Binding the sheet face of ribosomal protein bS6

How does a small protein grip a surface where greasy and charged side chains lie side by side? On small ribosomal subunit protein bS6 from Thermotoga maritima, the site is a β-sheet that mixes methionine, valine and aromatic rings with glutamate and arginine, bordered by loops and a helix. All structures and binding changes here come from computer prediction, not laboratory measurement.

The target sequence is: MAYVKERIYESMFIIAPNVPEEERENLVERVKKIIEERVKGKIDKVERMGMRKFAYEIKKFNEGDYTVIYFRCDGQNLQELENFYRVTPEIIRWQTFRRFDLEKKERKAQREKAAAEATESSEGGSED

The 63-residue starting minibinder is: GVELSIKQLYRMLRFYRGGLIPFDGPADEFEKVLETGDPEAVNRFVNENMPEAIKQYLELVAQ

In silico complex, binder last:
Amino acid sequence: MAYVKERIYESMFIIAPNVPEEERENLVERVKKIIEERVKGKIDKVERMGMRKFAYEIKKFNEGDYTVIYFRCDGQNLQELENFYRVTPEIIRWQTFRRFDLEKKERKAQREKAAAEATESSEGGSED
Amino acid sequence: GVELSIKQLYRMLRFYRGGLIPFDGPADEFEKVLETGDPEAVNRFVNENMPEAIKQYLELVAQ
Repeated sequence: MAYVKERIYESMFIIAPNVPEEERENLVERVKKIIEERVKGKIDKVERMGMRKFAYEIKKFNEGDYTVIYFRCDGQNLQELENFYRVTPEIIRWQTFRRFDLEKKERKAQREKAAAEATESSEGGSED
Repeated sequence: GVELSIKQLYRMLRFYRGGLIPFDGPADEFEKVLETGDPEAVNRFVNENMPEAIKQYLELVAQ
């Protein structure tokens, strides 16, 4: 079966500013564990954007602690992440996007790498 | 108009959905056209339908 099985997602979530910093760190680690263990995802990058001021009020707050996680999965258990966000009151906003552009870019890079390795293999056989 | 890369347009969508720029415009349609991966089509859509969002995004990232 093809390639379409592995998807690339970015998931952003915002932690309420009244949550102490140590607890915010723990919550980020819990999200990472949900992705790895329940979504069966492989994390590529965790981007701690830090405290950011909103353009408008969200749940009575004017700012929040932003994190973006990039990960790969087959998509089958993605709902586990969405459910965790939904039932976690310290997370005041969240959004997950599928990154079709990153999937396309990776497919192109894989094809180019395979072509280059085939060429080098052929050239490496002729010495002197 | 302003031309943004697909990567920058996904970042703009994230900022928009995340409350860092004002909510004004067809976010669901923006996400749909963005998934096509056609930068010309997406930039045309955003410039025609979300010109204030672009301005706010550019001001925010210029800091």

Each variant is compared with the baseline, the best design so far. Mutations are always in the binder, and target residues are identified as such.

Does changing Arg14 to Leu and Gly37 to Asn hurt or help? Arg14, in the first helix, forms a salt bridge with target Glu10 and touches target Met12 and Val68; loop residue Gly37 has no steady partner. It hurts predicted binding. Leu14 meets target Glu10, Val68 and Phe97, and Asn37 reaches target Phe100. Losing the bridge and the second helix's contacts may outweigh gains elsewhere.

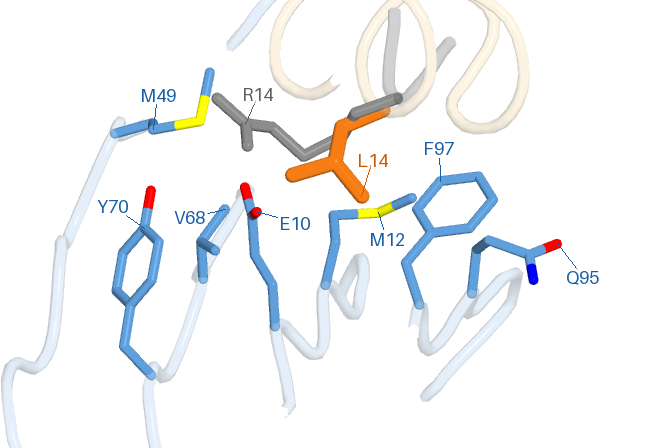
Arg14 to Leu (old side chain gray, new orange) is shown among blue target residues including Glu10, Met12 and Val68. These views use one predicted model apiece and draw its polar contacts as dashes; some don't hold up in repeat predictions, and the text doesn't count them.

Do Gly19 to Leu and Ile21 to Asp push affinity up or down? In this loop, Gly19 hydrogen-bonds to target Ala55, backbone to backbone, and Ile21 grazes target Ala55 and Tyr56. Sharply down, the prediction says. No reliable pose emerges; a carboxylate beside nonpolar groups may be costly, but the two mutations cannot be separated.

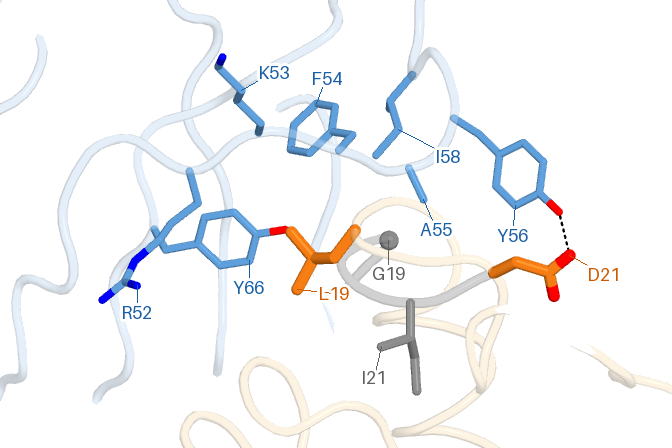
Gly19 to Leu and Ile21 to Asp, with target Ala55, Tyr56 and Tyr66.

Should I worry about Arg14 to Tyr, which removes the partner of target Glu10? Yes, binding is predicted to worsen greatly. The binder cannot be placed confidently, perhaps because a rigid ring fits poorly beside target Met12 and Val68.

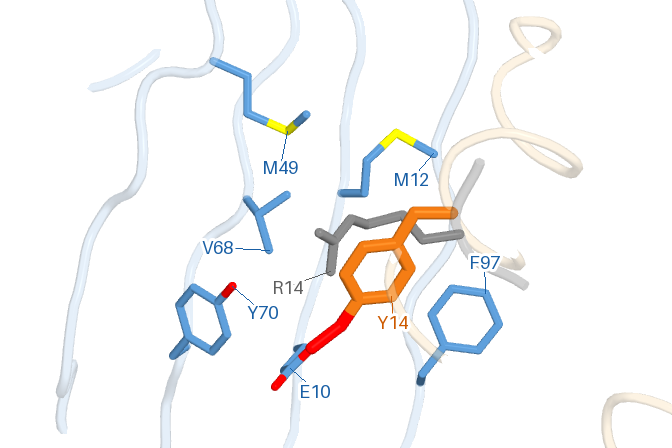
Arg14 to Tyr, with target Glu10, Met12 and Val68.

If I change Pro22 to Phe, where the loop rests on target Ala55, does binding go down? Yes, predicted binding drops. Phe22 touches target Ala55 and Tyr56, but binder Leu13 and Arg17 leave target Phe97, and Arg14 leaves target Met12. The loop change may disturb how the first helix sits.

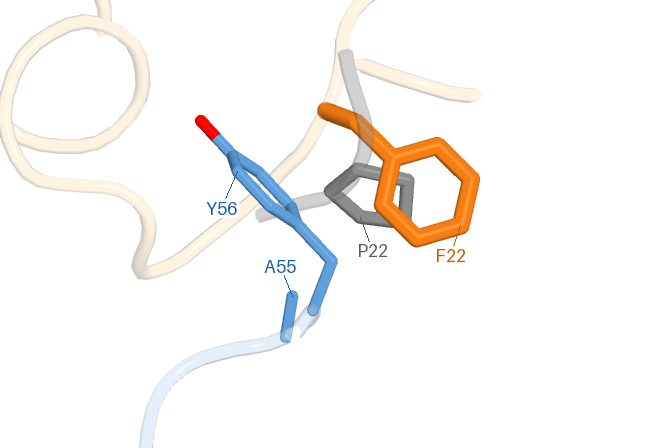
Pro22 to Phe, with target Ala55 and Tyr56.

Before I order Leu13 to Glu with Arg14 to Phe, does the pair hurt binding? Leu13 lies against target Phe97, and Arg14 pairs with target Glu10. Yes, modelled binding suffers badly, leaving the pose uncertain. Either a charge against the target's ring or an aromatic at position 14 could be responsible.

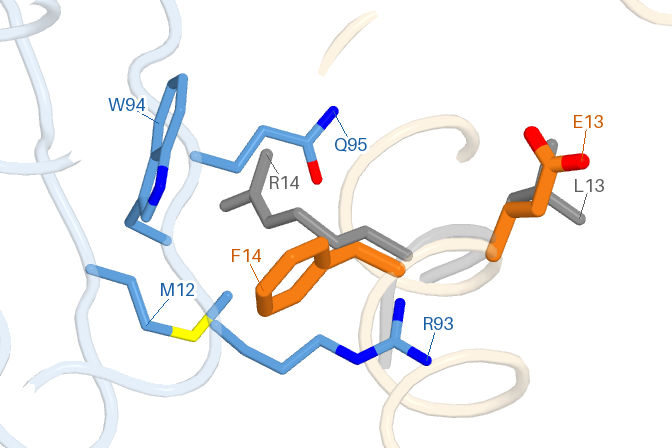
Leu13 to Glu and Arg14 to Phe, old binder overlaid on the new pose, with target Met12, Arg93 and Gln95.

Does Ile6 to Lys, where the first helix leans on target Asp101, help or hurt? It is predicted to hurt. Despite their opposite charges, Lys6 only grazes that aspartate, and binder Arg17 loses its hydrogen bond to target Arg93. Packing seems to matter more than charge here.

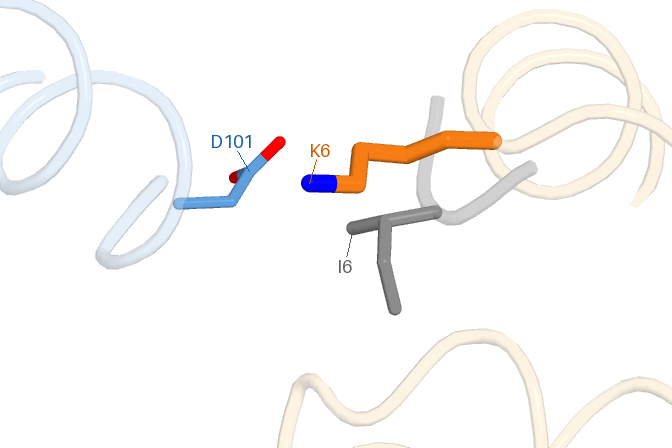
Ile6 to Lys, with target Asp101.

Which way does affinity move with Gly37 to Asn alone, given that the glycine has no steady contact? Slightly up, in the prediction. Asn37 settles against target Asp101, probably extending the interface's edge. This variant becomes the baseline.

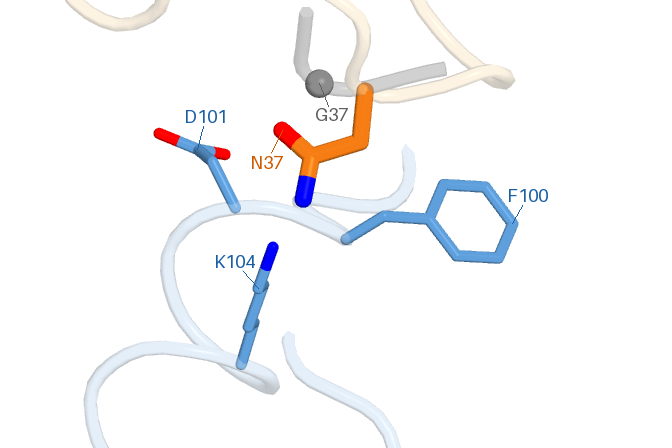
Gly37 to Asn, with target Phe100, Asp101 and Lys104.

Might Arg14 to Leu with Val33 to Ala wreck binding? Arg14 bridges to target Glu10, while Val33, in the second helix, has no steady target contact. No, the pair is expected to enhance it, and both mutations are kept. Leu14 covers target Met12 and Val68, and binder Arg11 forms a salt bridge with target Glu47.

Only Ala33 distinguishes this design from the first variant, which has the same Arg11 bridge yet fares worse. Alanine therefore makes the difference in this setting. It has no steady target contact either, so it may act through the packing of the binder's helices.

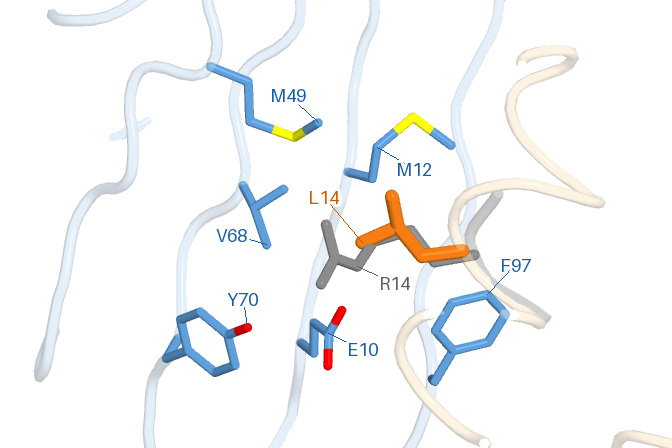
Arg14 to Leu, with target Glu10, Met12, Val68 and Phe97.

If I introduce Phe15 to Ala, removing a first-helix ring that brushes target Met49, does binding fall? No, predicted binding holds about steady. Ala15 makes no lasting contact, suggesting that the ring contributes little. The baseline keeps Phe15.

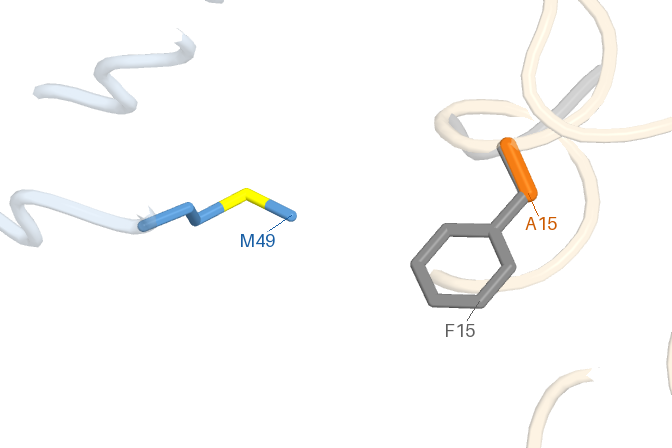
Phe15 to Ala, with target Met49.

Is there harm in ordering Ile6 to Met, Gly18 to Ala and Lys32 to Arg together? Ile6 touches target Asp101, Gly18 ends the first helix with a backbone hydrogen bond to target Tyr66, and Lys32 has no steady partner. Yes, computed binding suffers greatly. Met6 keeps its contact and Arg32 gains none. Ala18 keeps the bond and presses on target Met12, while binder Leu14 loses target Val68. The added methyl may wedge the helix aside, though it is not tested alone.

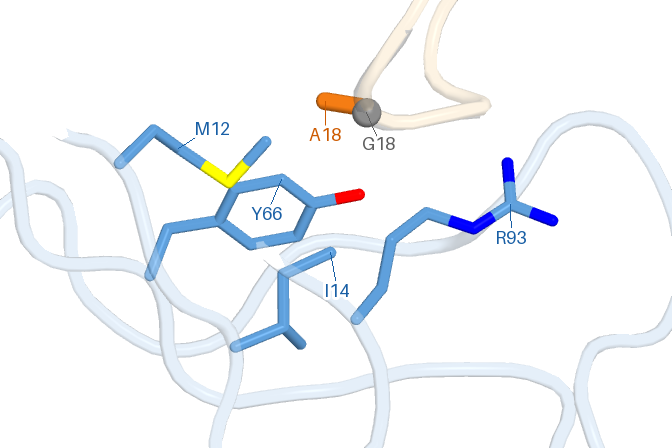
Gly18 to Ala, with target Met12, Ile14, Tyr66 and Arg93.

Do Gly18 to Asp and Glu35 to Leu help or hurt? Gly18 bonds to target Tyr66, and Glu35, in the second helix, rests on target Phe100. They hurt severely in the prediction, with no dependable pose. Crowding at position 18 is plausible, but Leu35 may share the blame.

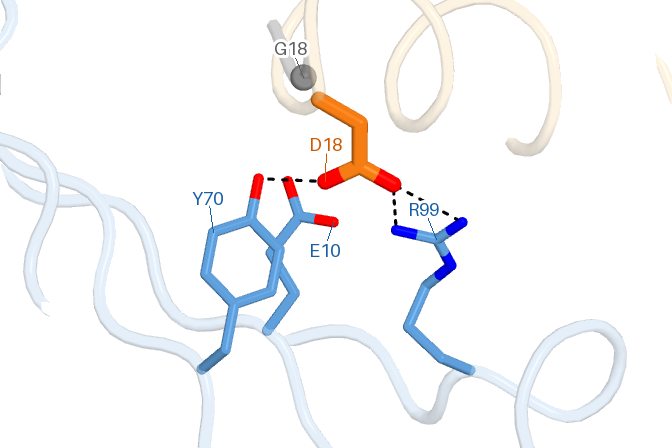
Gly18 to Asp, old binder overlaid on the new pose, with target Glu10, Tyr70 and Arg99.

Would you expect Tyr10 to Arg and Glu31 to Tyr to raise or lower affinity? In the starting design, Tyr10 lies against target Arg99 and Asp101, and Glu31 against target Phe97. Computed affinity falls steeply, and the pose is unresolved. Repulsion between binder Arg10 and target Arg99 is one possible cause.

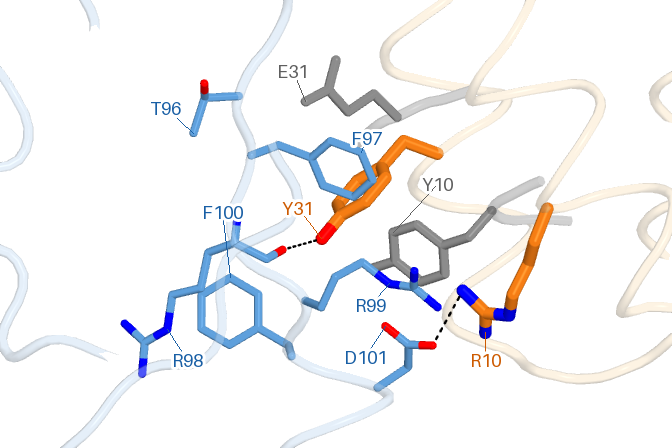
Tyr10 to Arg and Glu31 to Tyr, with target Phe97, Arg99 and Asp101.

Is Gly19 to Phe cause for worry, given the glycine's backbone bond to target Ala55? No, it seems to leave predicted binding alone. The bond survives, and the ring reaches target Tyr56, Ile58 and Arg93. There is apparently room here, though the extra contacts bring no clear gain. Gly19 stays.

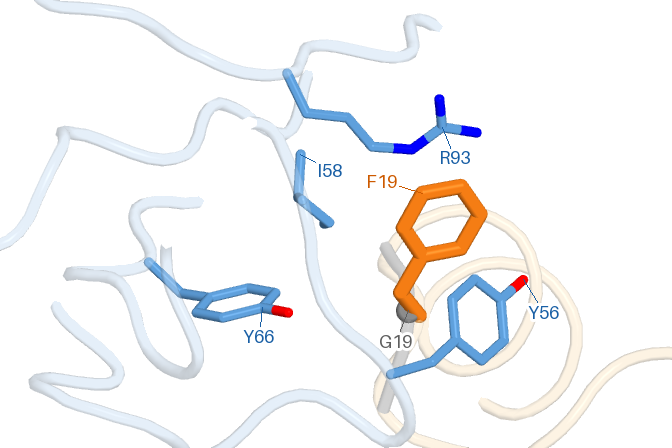
Gly19 to Phe, with target Tyr56, Ile58 and Arg93.

So does binding go down with Arg17 to Glu? This first-helix arginine has a backbone hydrogen bond with target Arg93 and lies along target Gln95. Yes, modelled binding drops sharply. With no trustworthy pose the cause is uncertain, but a shorter, acidic side chain may fail to replace arginine's packing.

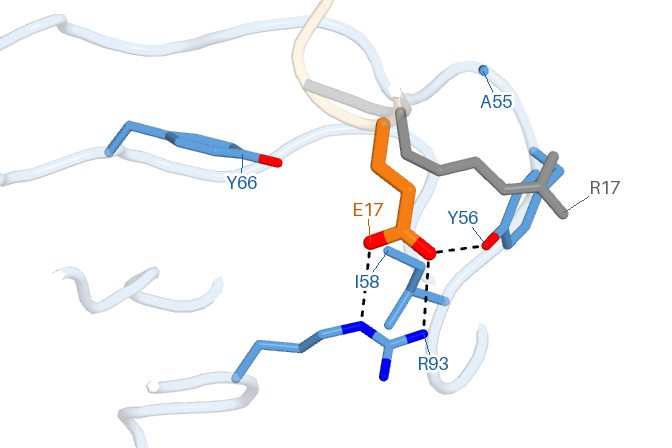
Arg17 to Glu, old binder overlaid on the new pose, with target Tyr56, Tyr66 and Arg93.

Before Leu14 to Asp goes on the order sheet, does replacing the leucine over target Met12 and Val68 hurt? Yes, predicted binding suffers heavily, and no convincing complex forms. Burying a carboxylate on this nonpolar patch, near target Glu10, is probably expensive.

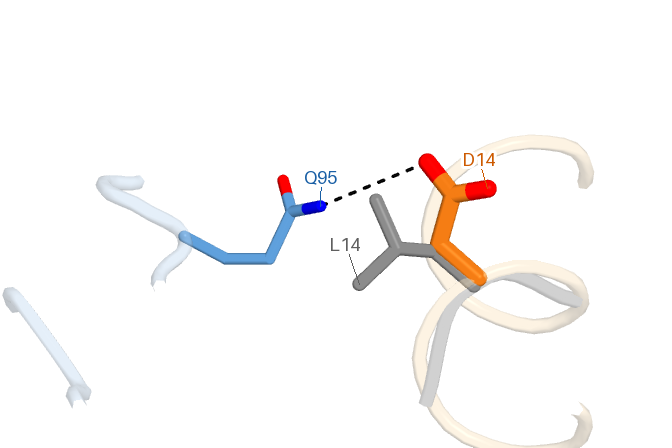
Leu14 to Asp, old binder overlaid on the new pose, with target Gln95.

Do Phe15 to His, Arg17 to Tyr and Leu20 to Trp hurt or help? Phe15 brushes target Met49, Arg17 meets target Arg93 and Gln95, and loop residue Leu20 touches target Arg52 and Tyr66. They are predicted to hurt greatly. The placement is unreliable; bulky rings at 17 or 20 may fit poorly, but no single cause can be assigned.

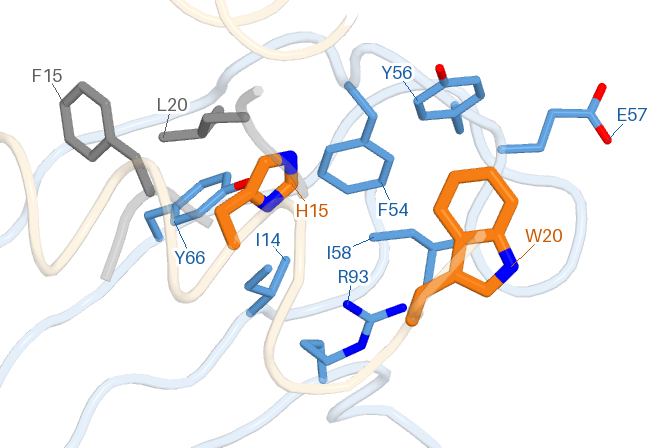
Phe15 to His and Leu20 to Trp, with target Phe54, Tyr56 and Tyr66.

Do Gly1 to Asp, Ile6 to Leu and Pro22 to Lys push affinity up or down? Gly1 has no steady partner, Ile6 touches target Asp101, and Pro22 touches target Ala55. Up, by prediction, and all three join the baseline. Asp1 stays free, Leu6 keeps the contact, and Lys22 skims target Ala55 and Tyr56, while binder Leu14 adds target Glu10. These small shifts do not clearly explain the gain or single out one mutation.

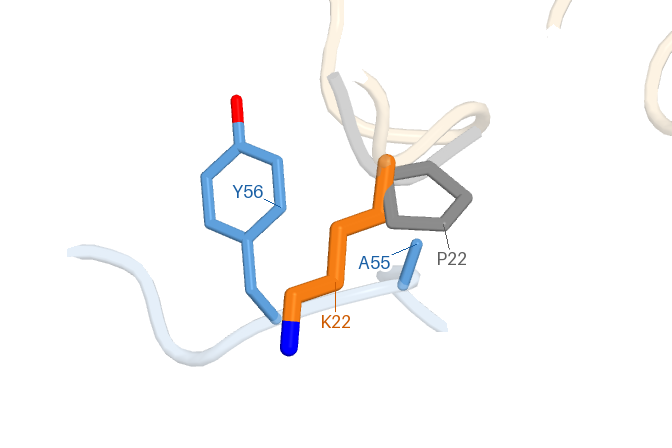
Pro22 to Lys, with target Ala55 and Tyr56.

Should I fear Arg17 to Glu with Gly18 to Glu, at positions that hydrogen-bond to target Arg93 and Tyr66? Yes, binding is predicted to become far weaker, with no credible pose. Lost arginine packing and crowding at position 18 would both fit the earlier variants.

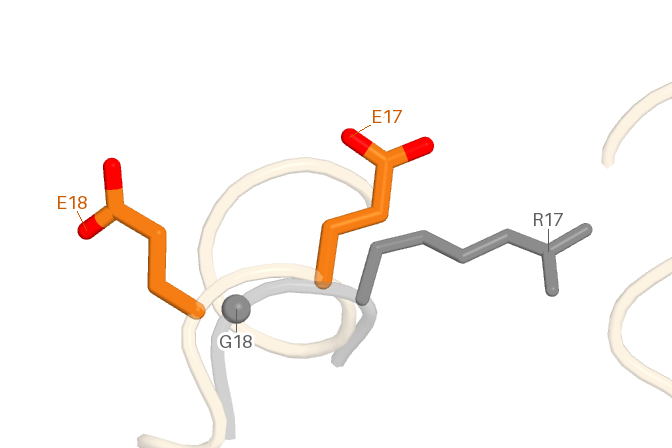
Arg17 to Glu and Gly18 to Glu, with the old binder overlaid on the new pose.

The best design carries Gly1 to Asp, Ile6 to Leu, Arg14 to Leu, Pro22 to Lys, Val33 to Ala and Gly37 to Asn. Its interface is modelled with confidence, and its predicted binding is far better than the starting design's.

Its sequence is: DVELSLKQLYRMLLFYRGGLIKFDGPADEFEKALETNDPEAVNRFVNENMPEAIKQYLELVAQ

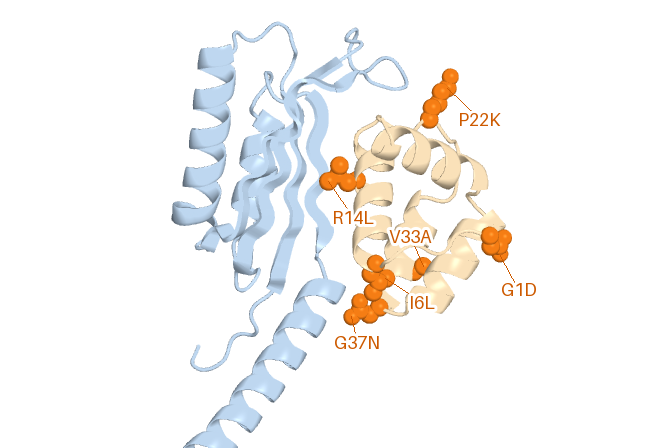
The final complex, target pale blue and binder pale orange, with side chains that differ from the start as orange spheres.

The predictions favor a binder whose first helix carries the interface with mostly uncharged packing: Leu6 on target Asp101, Tyr10 on target Arg99 and Asp101, Leu13 on target Phe97, and Leu14 on target Glu10, Met12 and Val68. Leucine at 14 is favored only alongside Ala33. Two arginines complete this face, Arg11 bonding to target Glu47 and Tyr70, and Arg17 engaging target Arg93 and Gln95.

Further along, the favored designs keep backbone hydrogen bonds from Gly18 to target Tyr66 and from position 19 to target Ala55, with Leu20 also against that tyrosine. Glu35 and Asn37 hold the edge at target Phe100, the asparagine bonding to the backbone of target Phe100 and Asp101. Position 15 tolerates alanine, and position 19 phenylalanine.

The predictions disfavor aromatic rings or aspartate at 14, glutamate at 17, lysine at 6 and phenylalanine at 22. They also argue against any side chain at 18 and against charges at 10 or 13, although that evidence comes only from combined mutations.